# Editing a nanobody against an XRE-family regulator

The target is a Streptomycetaceae transcriptional regulator with an XRE-family helix-turn-helix domain: MSNIRLSREVVERHARRSGDTSNRLISARTGIHEATLSHLFSGRRSPSLEVALLISNAYGTTVNELLQNAA

The starting nanobody is: EVQLVESGGGLVQAGGSLGLSCSASGLTFPPLAMGWYRQAPGKQREFVARINIYGVTDYADTVKGRFTISRDNAKNTVYLQMNSLKPEDTAVYYCSSFSYTGEEYWGQGTLVTVSS

Modelled complex:
């Protein structure tokens, strides 16, 4: 298993700049299912390459900014 | 080698419509997203529209309700239907493709001129 996780705080910060203040709105902008986002933000799952890239593209940032090590 | 070729630019009167297309070649996999940007003389390139591999679209506020982006994944082609055109829409329109490597590829651009 990978030790790499999405940073909920960083994703939510970038999403807020676009007006996406909920997982539902992030799902609507990215196409990533809400259930998948919930698991990623809780730290239960590592993001796939595709998911990380889609989020980075949707909010105009980099994959590197979105990732953190598992606690 | 990845190549993006835009077509459909031209001169159109204000209030008119124009359709742009962009075909991508040299891709091993369908792009994660394709989009359109534009640059007017003396200005920075600005985002216009994007469509991702799931079909989710996003638009700049200045074009919402007037422009429609779509894609044909079988042809690696993205389209931009531009309606209710205004003189401020005059720009060179660039196609973009966002890959699985995180790299973004750009076309050479097509000029759209909207006369009053």
């Amino acid at each position: 298993m990978s030790n790499i996780r999405l940073s909920r705080e960083v994703v939510e910060r970038h999403a807020r700049r676009s007006g996406d203040t909920s997982n539902r709105l992030i799902s609507a902008r990215t196409g990533i299912h809400e259930a998948t986002l919930s698991h990623l933000f809780s730290g239960r799952r590592s993001p796939s390459l595709e998911v990380a890239l889609l989020i980075s593209n949707a909010y105009g940032t980099t994959v590197n900014e979105l990732l953190q090590n598992a606690a | 080698e990845v190549q993006l070729v835009e077509s459909g630019g031209g001169l159109v009167q204000a209030g008119g419509s124009l359709g742009l297309s962009c075909s991508a070649s040299g891709l091993t996999f369908p792009p994660l997203a394709m989009g359109w940007y534009r640059q007017a003389p003396g200005k920075q390139r600005e985002f216009v529209a994007r469509i991702n591999i799931y079909g989710v679209t996003d638009y700049a506020d200045t074009v919402k309700g007037r422009f429609t982006i779509s894609r044909d994944n079988a042809k690696n082609t993205v389209y931009l239907q531009m309606n209710s055109l205004k003189p401020e829409d005059t720009a060179v329109y660039y196609c973009s493709s966002f890959s699985y490597t995180g790299e973004e590829y750009w076309g050479q651009g097509t000029l759209v001129t909207v006369s009053s």

The site comprises target helix residues S27 to T30, L49, E50, L53, L54 and S56 to A58, plus loop residues G31 and H33. Numbering runs sequentially along each chain, without an antibody scheme. Residues belong to the nanobody unless marked as the target's.

All structures and binding outcomes here are computed predictions, and none comes from an experiment. Each mutant is built on the current lead, initially the starting nanobody, and its edits carry forward only if it ranks higher.

## L32F + D58N

Problem: How does L32F in CDR1 with D58N in CDR2 compare with the start?

Solution: The mutant ranks far lower, with no reliable pose. In the starting design, L32 rests against target E50 and L53, while D58 forms a salt bridge with target R29. Phenylalanine may crowd the first contact, and neutral asparagine cannot keep the charge pairing.

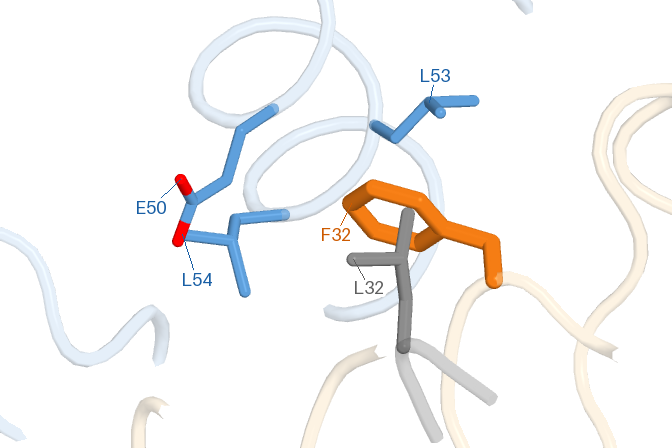
L32F beside target E50, L53 and L54, with the old side chain gray, the new one orange and target residues blue. Only one of the repeated predictions is pictured each time, with dashes for its possible hydrogen bonds; only those that persist from model to model count as bonds in the text.

## R50L + S99M

Problem: What follows from R50L in CDR2 and S99M in CDR3?

Solution: This is a far poorer predicted binder, and its placement is uncertain. R50 only grazes target N57 and A58, as S99 does target L53. Both become hydrophobic, but such faint contacts do not explain so large a drop.

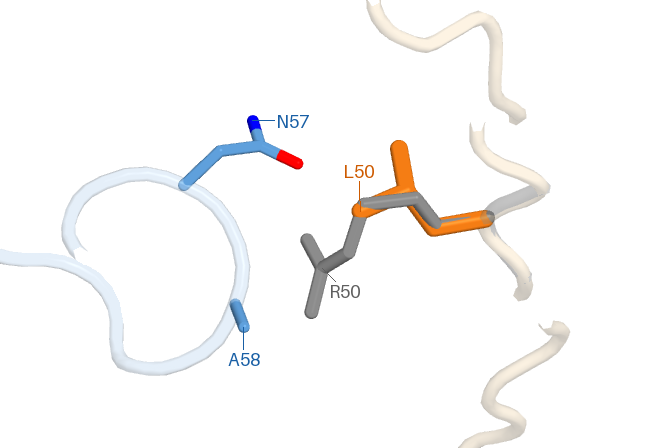
R50L overlaid on the earlier pose, near target N57 and A58.

## R50W + I53R

Problem: How do the CDR2 edits R50W + I53R fare?

Solution: They underperform badly in silico, yielding no dependable pose. I53 just brushes target E50, so arginine could in principle offer a complementary charge. Any such benefit may be outweighed by putting a rigid, bulky tryptophan in place of flexible R50.

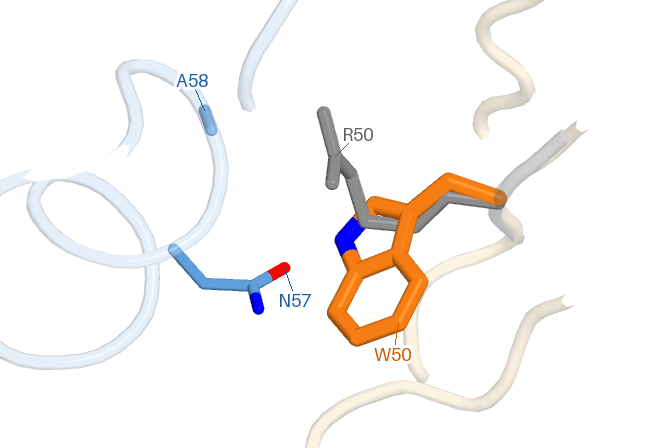
R50W overlaid on the earlier pose, near target N57 and A58.

## L32K + R50K

Problem: What happens with lysine in both CDR1 and CDR2, L32K + R50K?

Solution: The mutant ranks far lower and cannot be placed with confidence. L32K brings a charge near acidic target E50 but gives up leucine's branched surface against target L53. R50K keeps its charge while losing arginine's broad hydrogen-bonding tip. Either could matter.

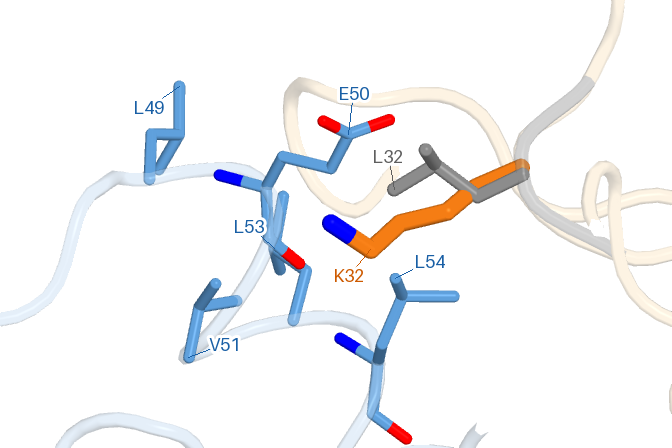
L32K overlaid on the earlier pose, near target E50, L53 and L54.

## L32Y + Y54N

Problem: Where does L32Y in CDR1 with Y54N in CDR2 rank?

Solution: It ranks far lower, without a trustworthy pose. Y54 lies against target G31 and L54 and hydrogen-bonds to target E50. Asparagine is probably too short to do both jobs, while tyrosine may be too large for leucine's place.

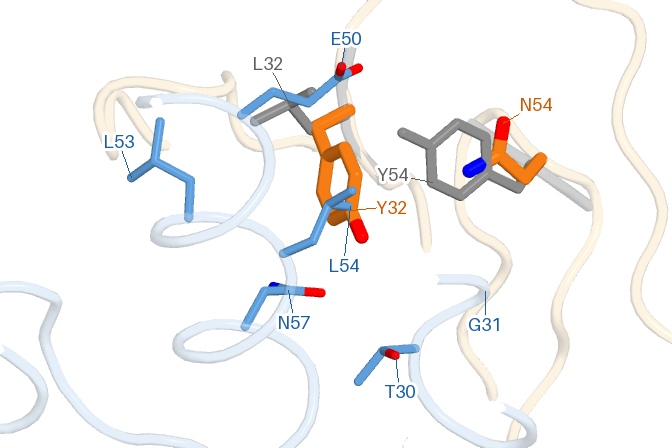
L32Y + Y54N overlaid on the earlier pose, near target G31, E50, L53 and L54.

## V56W + D58F

Problem: What do two aromatic edits in CDR2, V56W + D58F, do?

Solution: The mutant outperforms the start in silico and becomes the current lead. V56 lay against target R29, whereas W56 covers target G31. F58 trades the salt bridge for packing against target A28 and R29.

Glycine leaves backbone exposed for a flat ring, and arginine offers a long surface to lean on. That fit apparently outweighs other losses: N52's hydrogen bond to the target T30 backbone and Y54's contact with target G31.

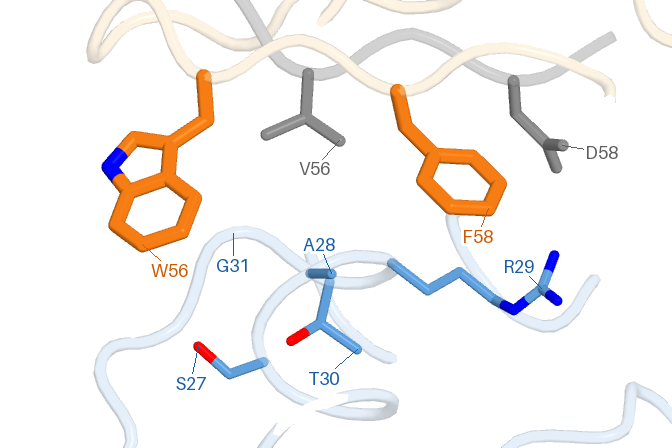
V56W + D58F beside target A28, R29, T30 and G31.

## F29S + E103V

Problem: How do F29S in CDR1 and E103V in CDR3 affect the current lead?

Solution: They give a better predicted binder, and both are kept. Neither position touches the target consistently, before or after, so contacts do not explain the gain. An effect on loop shape is possible.

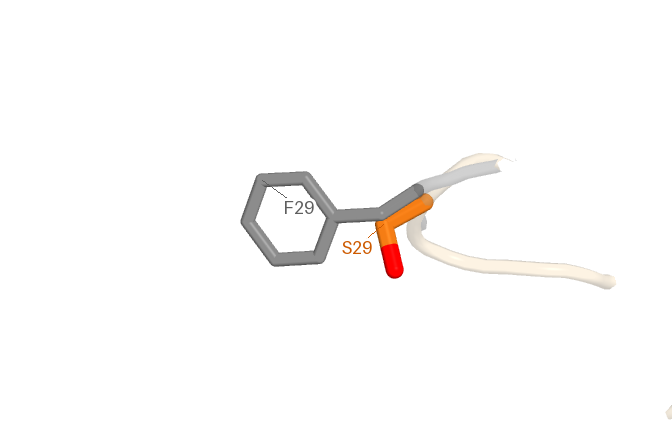
F29S, with no target residue close enough to draw.

## Y100R + E104R

Problem: What comes of two arginines in CDR3, Y100R + E104R?

Solution: This mutant ranks higher and takes over as the current lead. Y100 packed against target E50 and hydrogen-bonded to it, while R100 forms a salt bridge with it. E104 hardly reached target N57, but the longer R104 makes a hydrogen bond there. Removing an acid and adding positive charge plausibly suits the area around target E50, though neither edit can be credited alone.

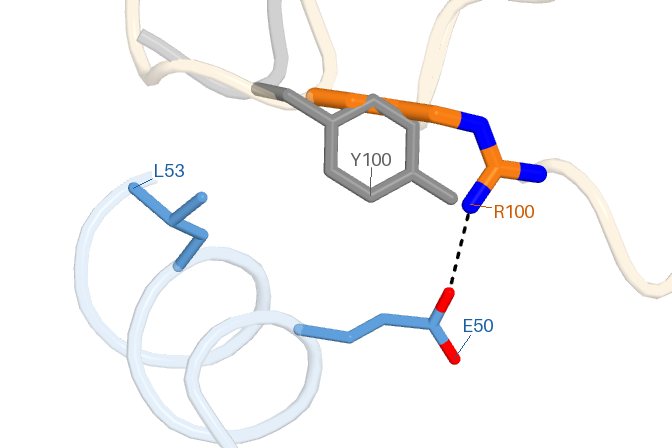
Y100R beside target E50 and L53.

## N52R + R100F

Problem: How does N52R in CDR2 with R100F in CDR3 perform?

Solution: It underperforms heavily in silico, and no convincing pose emerges. Phenylalanine cannot keep R100's salt bridge with target E50. N52 now only skims target T30, G31 and L54, and a long arginine may not fit there.

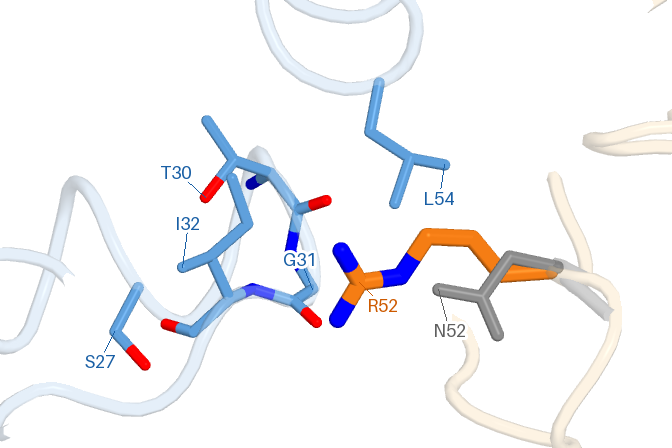
N52R overlaid on the earlier pose, near target T30, G31 and L54.

## R50I + R104K

Problem: What is the effect of R50I + R104K?

Solution: The mutant is a far poorer predicted binder and docks differently. In the current lead, R50 hydrogen-bonds to the target R29 backbone and rests on target A58. I50 instead meets target E50 and L53, while K104 exchanges arginine's hydrogen bond to target N57 for a salt bridge with target E50. A new salt bridge need not compensate for a displaced interface.

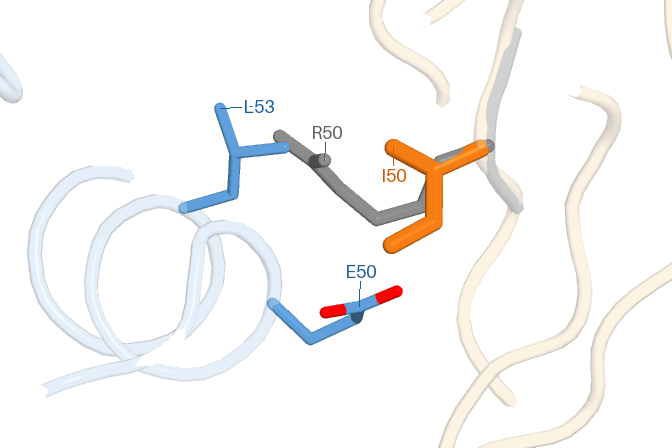
R50I near target E50 and L53, with the old binder overlaid on the new pose.

## R50I + T101A

Problem: How does R50I fare alongside the CDR3 edit T101A?

Solution: It ranks far lower, with no settled pose. T101 makes only a glancing contact with target L53. The likelier cost is at position 50, since isoleucine's side chain cannot hydrogen-bond to the target R29 backbone.

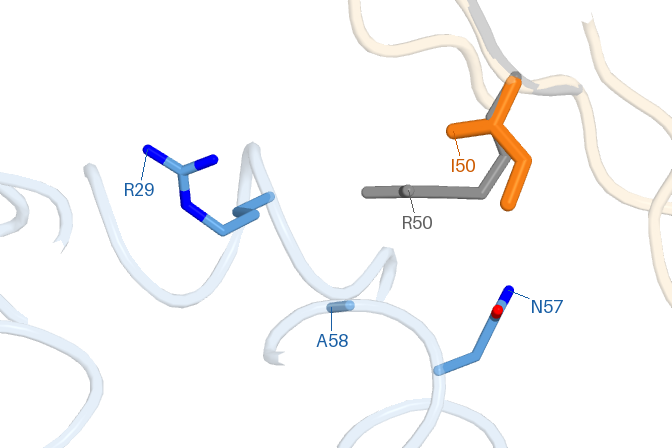
R50I overlaid on the earlier pose, near target R29, N57 and A58.

## R50F + F58Y

Problem: What do R50F + F58Y do in CDR2?

Solution: In silico, the mutant underperforms by a wide margin and shifts its pose. F50 lies against target E50, L53 and L54, and Y58 leaves target A28 and R29 for target L53. Without R50's backbone hydrogen bond, the rings may drift toward the target's leucines.

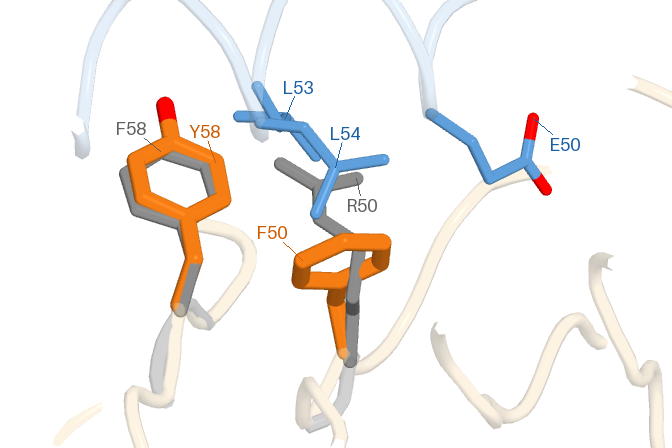
R50F + F58Y near target E50, L53 and L54, with the old binder overlaid on the new pose.

## F58D + R104E

Problem: What if F58D + R104E restore two starting residues?

Solution: The result is a much poorer predicted binder. D58 regains its salt bridge with target R29 but lacks the ring's contact with target A28, and E104 loses the hydrogen bond to target N57. Y54's packing also moves from target E50 to target L54. The restored charge pair seems worth less than the contacts it and E104 displace.

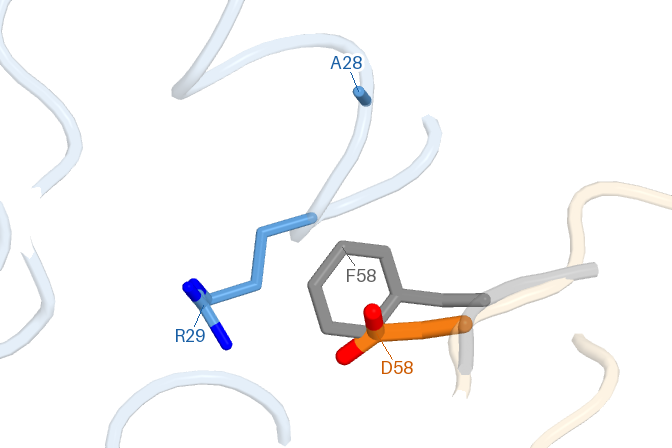
F58D beside target A28 and R29.

## R50K + Y54N

Problem: How do the CDR2 edits R50K + Y54N compare with the current lead?

Solution: They rank far lower and leave the pose unresolved. Lysine may not reproduce R50's reach and geometry at the target R29 backbone. Asparagine removes the ring with which Y54 packs against target E50 and positions its hydrogen bond.

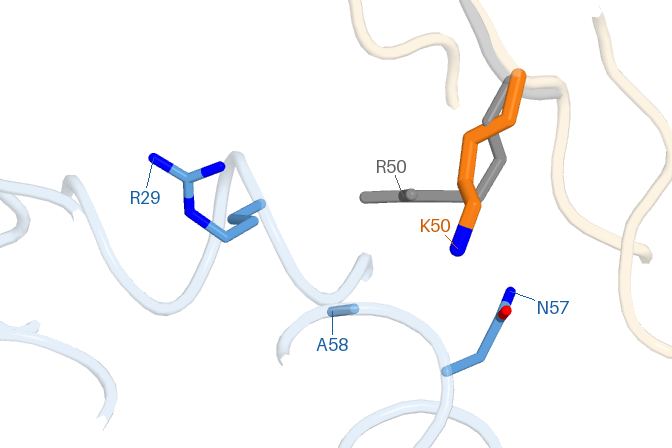
R50K overlaid on the earlier pose, near target R29, N57 and A58.

## R50V + N52F

Problem: What follows from the hydrophobic pair R50V + N52F?

Solution: The mutant underperforms severely in silico and binds in another modelled pose. V50 loses the backbone hydrogen bond and only brushes target E50 and L53. F52 leaves target T30 and G31 to lie against target E50, L53 and L54. Here too, a new ring settles on the leucines, apparently at the expense of the original fit.

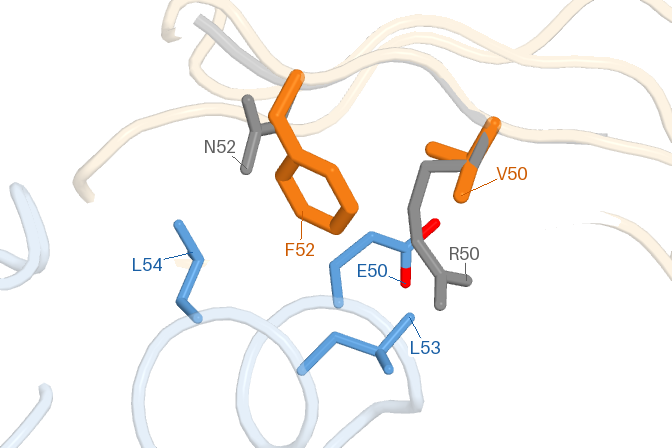
R50V + N52F near target E50, L53 and L54, with the old binder overlaid on the new pose.

## L32N + R100Q

Problem: How do two neutral amides, L32N + R100Q, perform?

Solution: This is a far poorer predicted binder, lacking a credible pose. Asparagine offers less hydrophobic surface than L32 to target L53, and glutamine cannot form R100's salt bridge. Both edits probably loosen the hold around target E50.

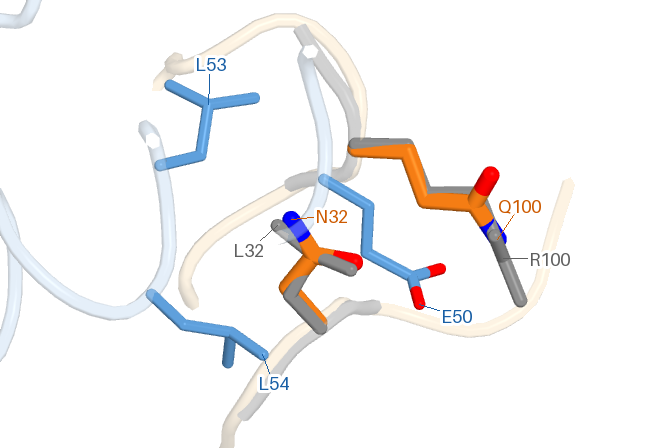
L32N + R100Q overlaid on the earlier pose, near target E50, L53 and L54.

## The resulting design

The best design carries V56W + D58F, F29S + E103V and Y100R + E104R. It ranks far higher than the start, with a confidently predicted interface.

Its sequence is: EVQLVESGGGLVQAGGSLGLSCSASGLTSPPLAMGWYRQAPGKQREFVARINIYGWTFYADTVKGRFTISRDNAKNTVYLQMNSLKPEDTAVYYCSSFSRTGVRYWGQGTLVTVSS

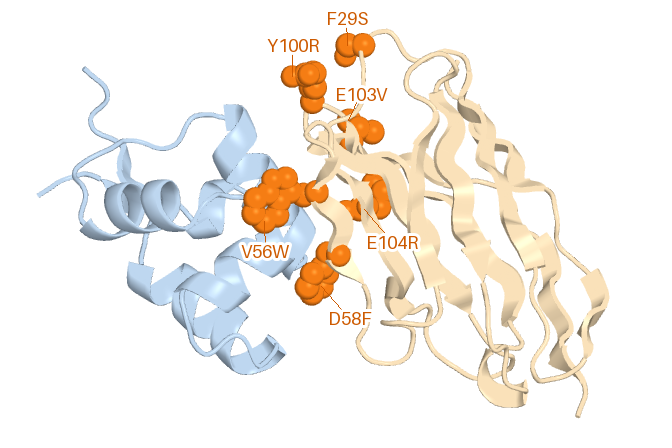
The final complex, with the target pale blue, the binder pale orange and side chains that differ from the start as orange spheres.

## What this target wants

Around target E50 and L53, the predictions favor a medium-sized hydrophobic L32, a hydrogen-bonding ring at Y54 and a positive R100. F98 packs against target L53 and N57, while R104 supplies a long hydrogen-bond donor for target N57.

On the other side of the site, they favor aromatic surfaces: W56 over target G31 and H33, and F58 against target A28 and R29. R50 links the two regions, bonding to the target R29 backbone and resting on target A58.

The predictions disfavor replacing R50, even with lysine, making position 32 aromatic or polar, shortening Y54, enlarging N52, neutralizing R100 and returning acids to positions 58 and 104. Because every edit comes with a partner, these single-position preferences remain inferences.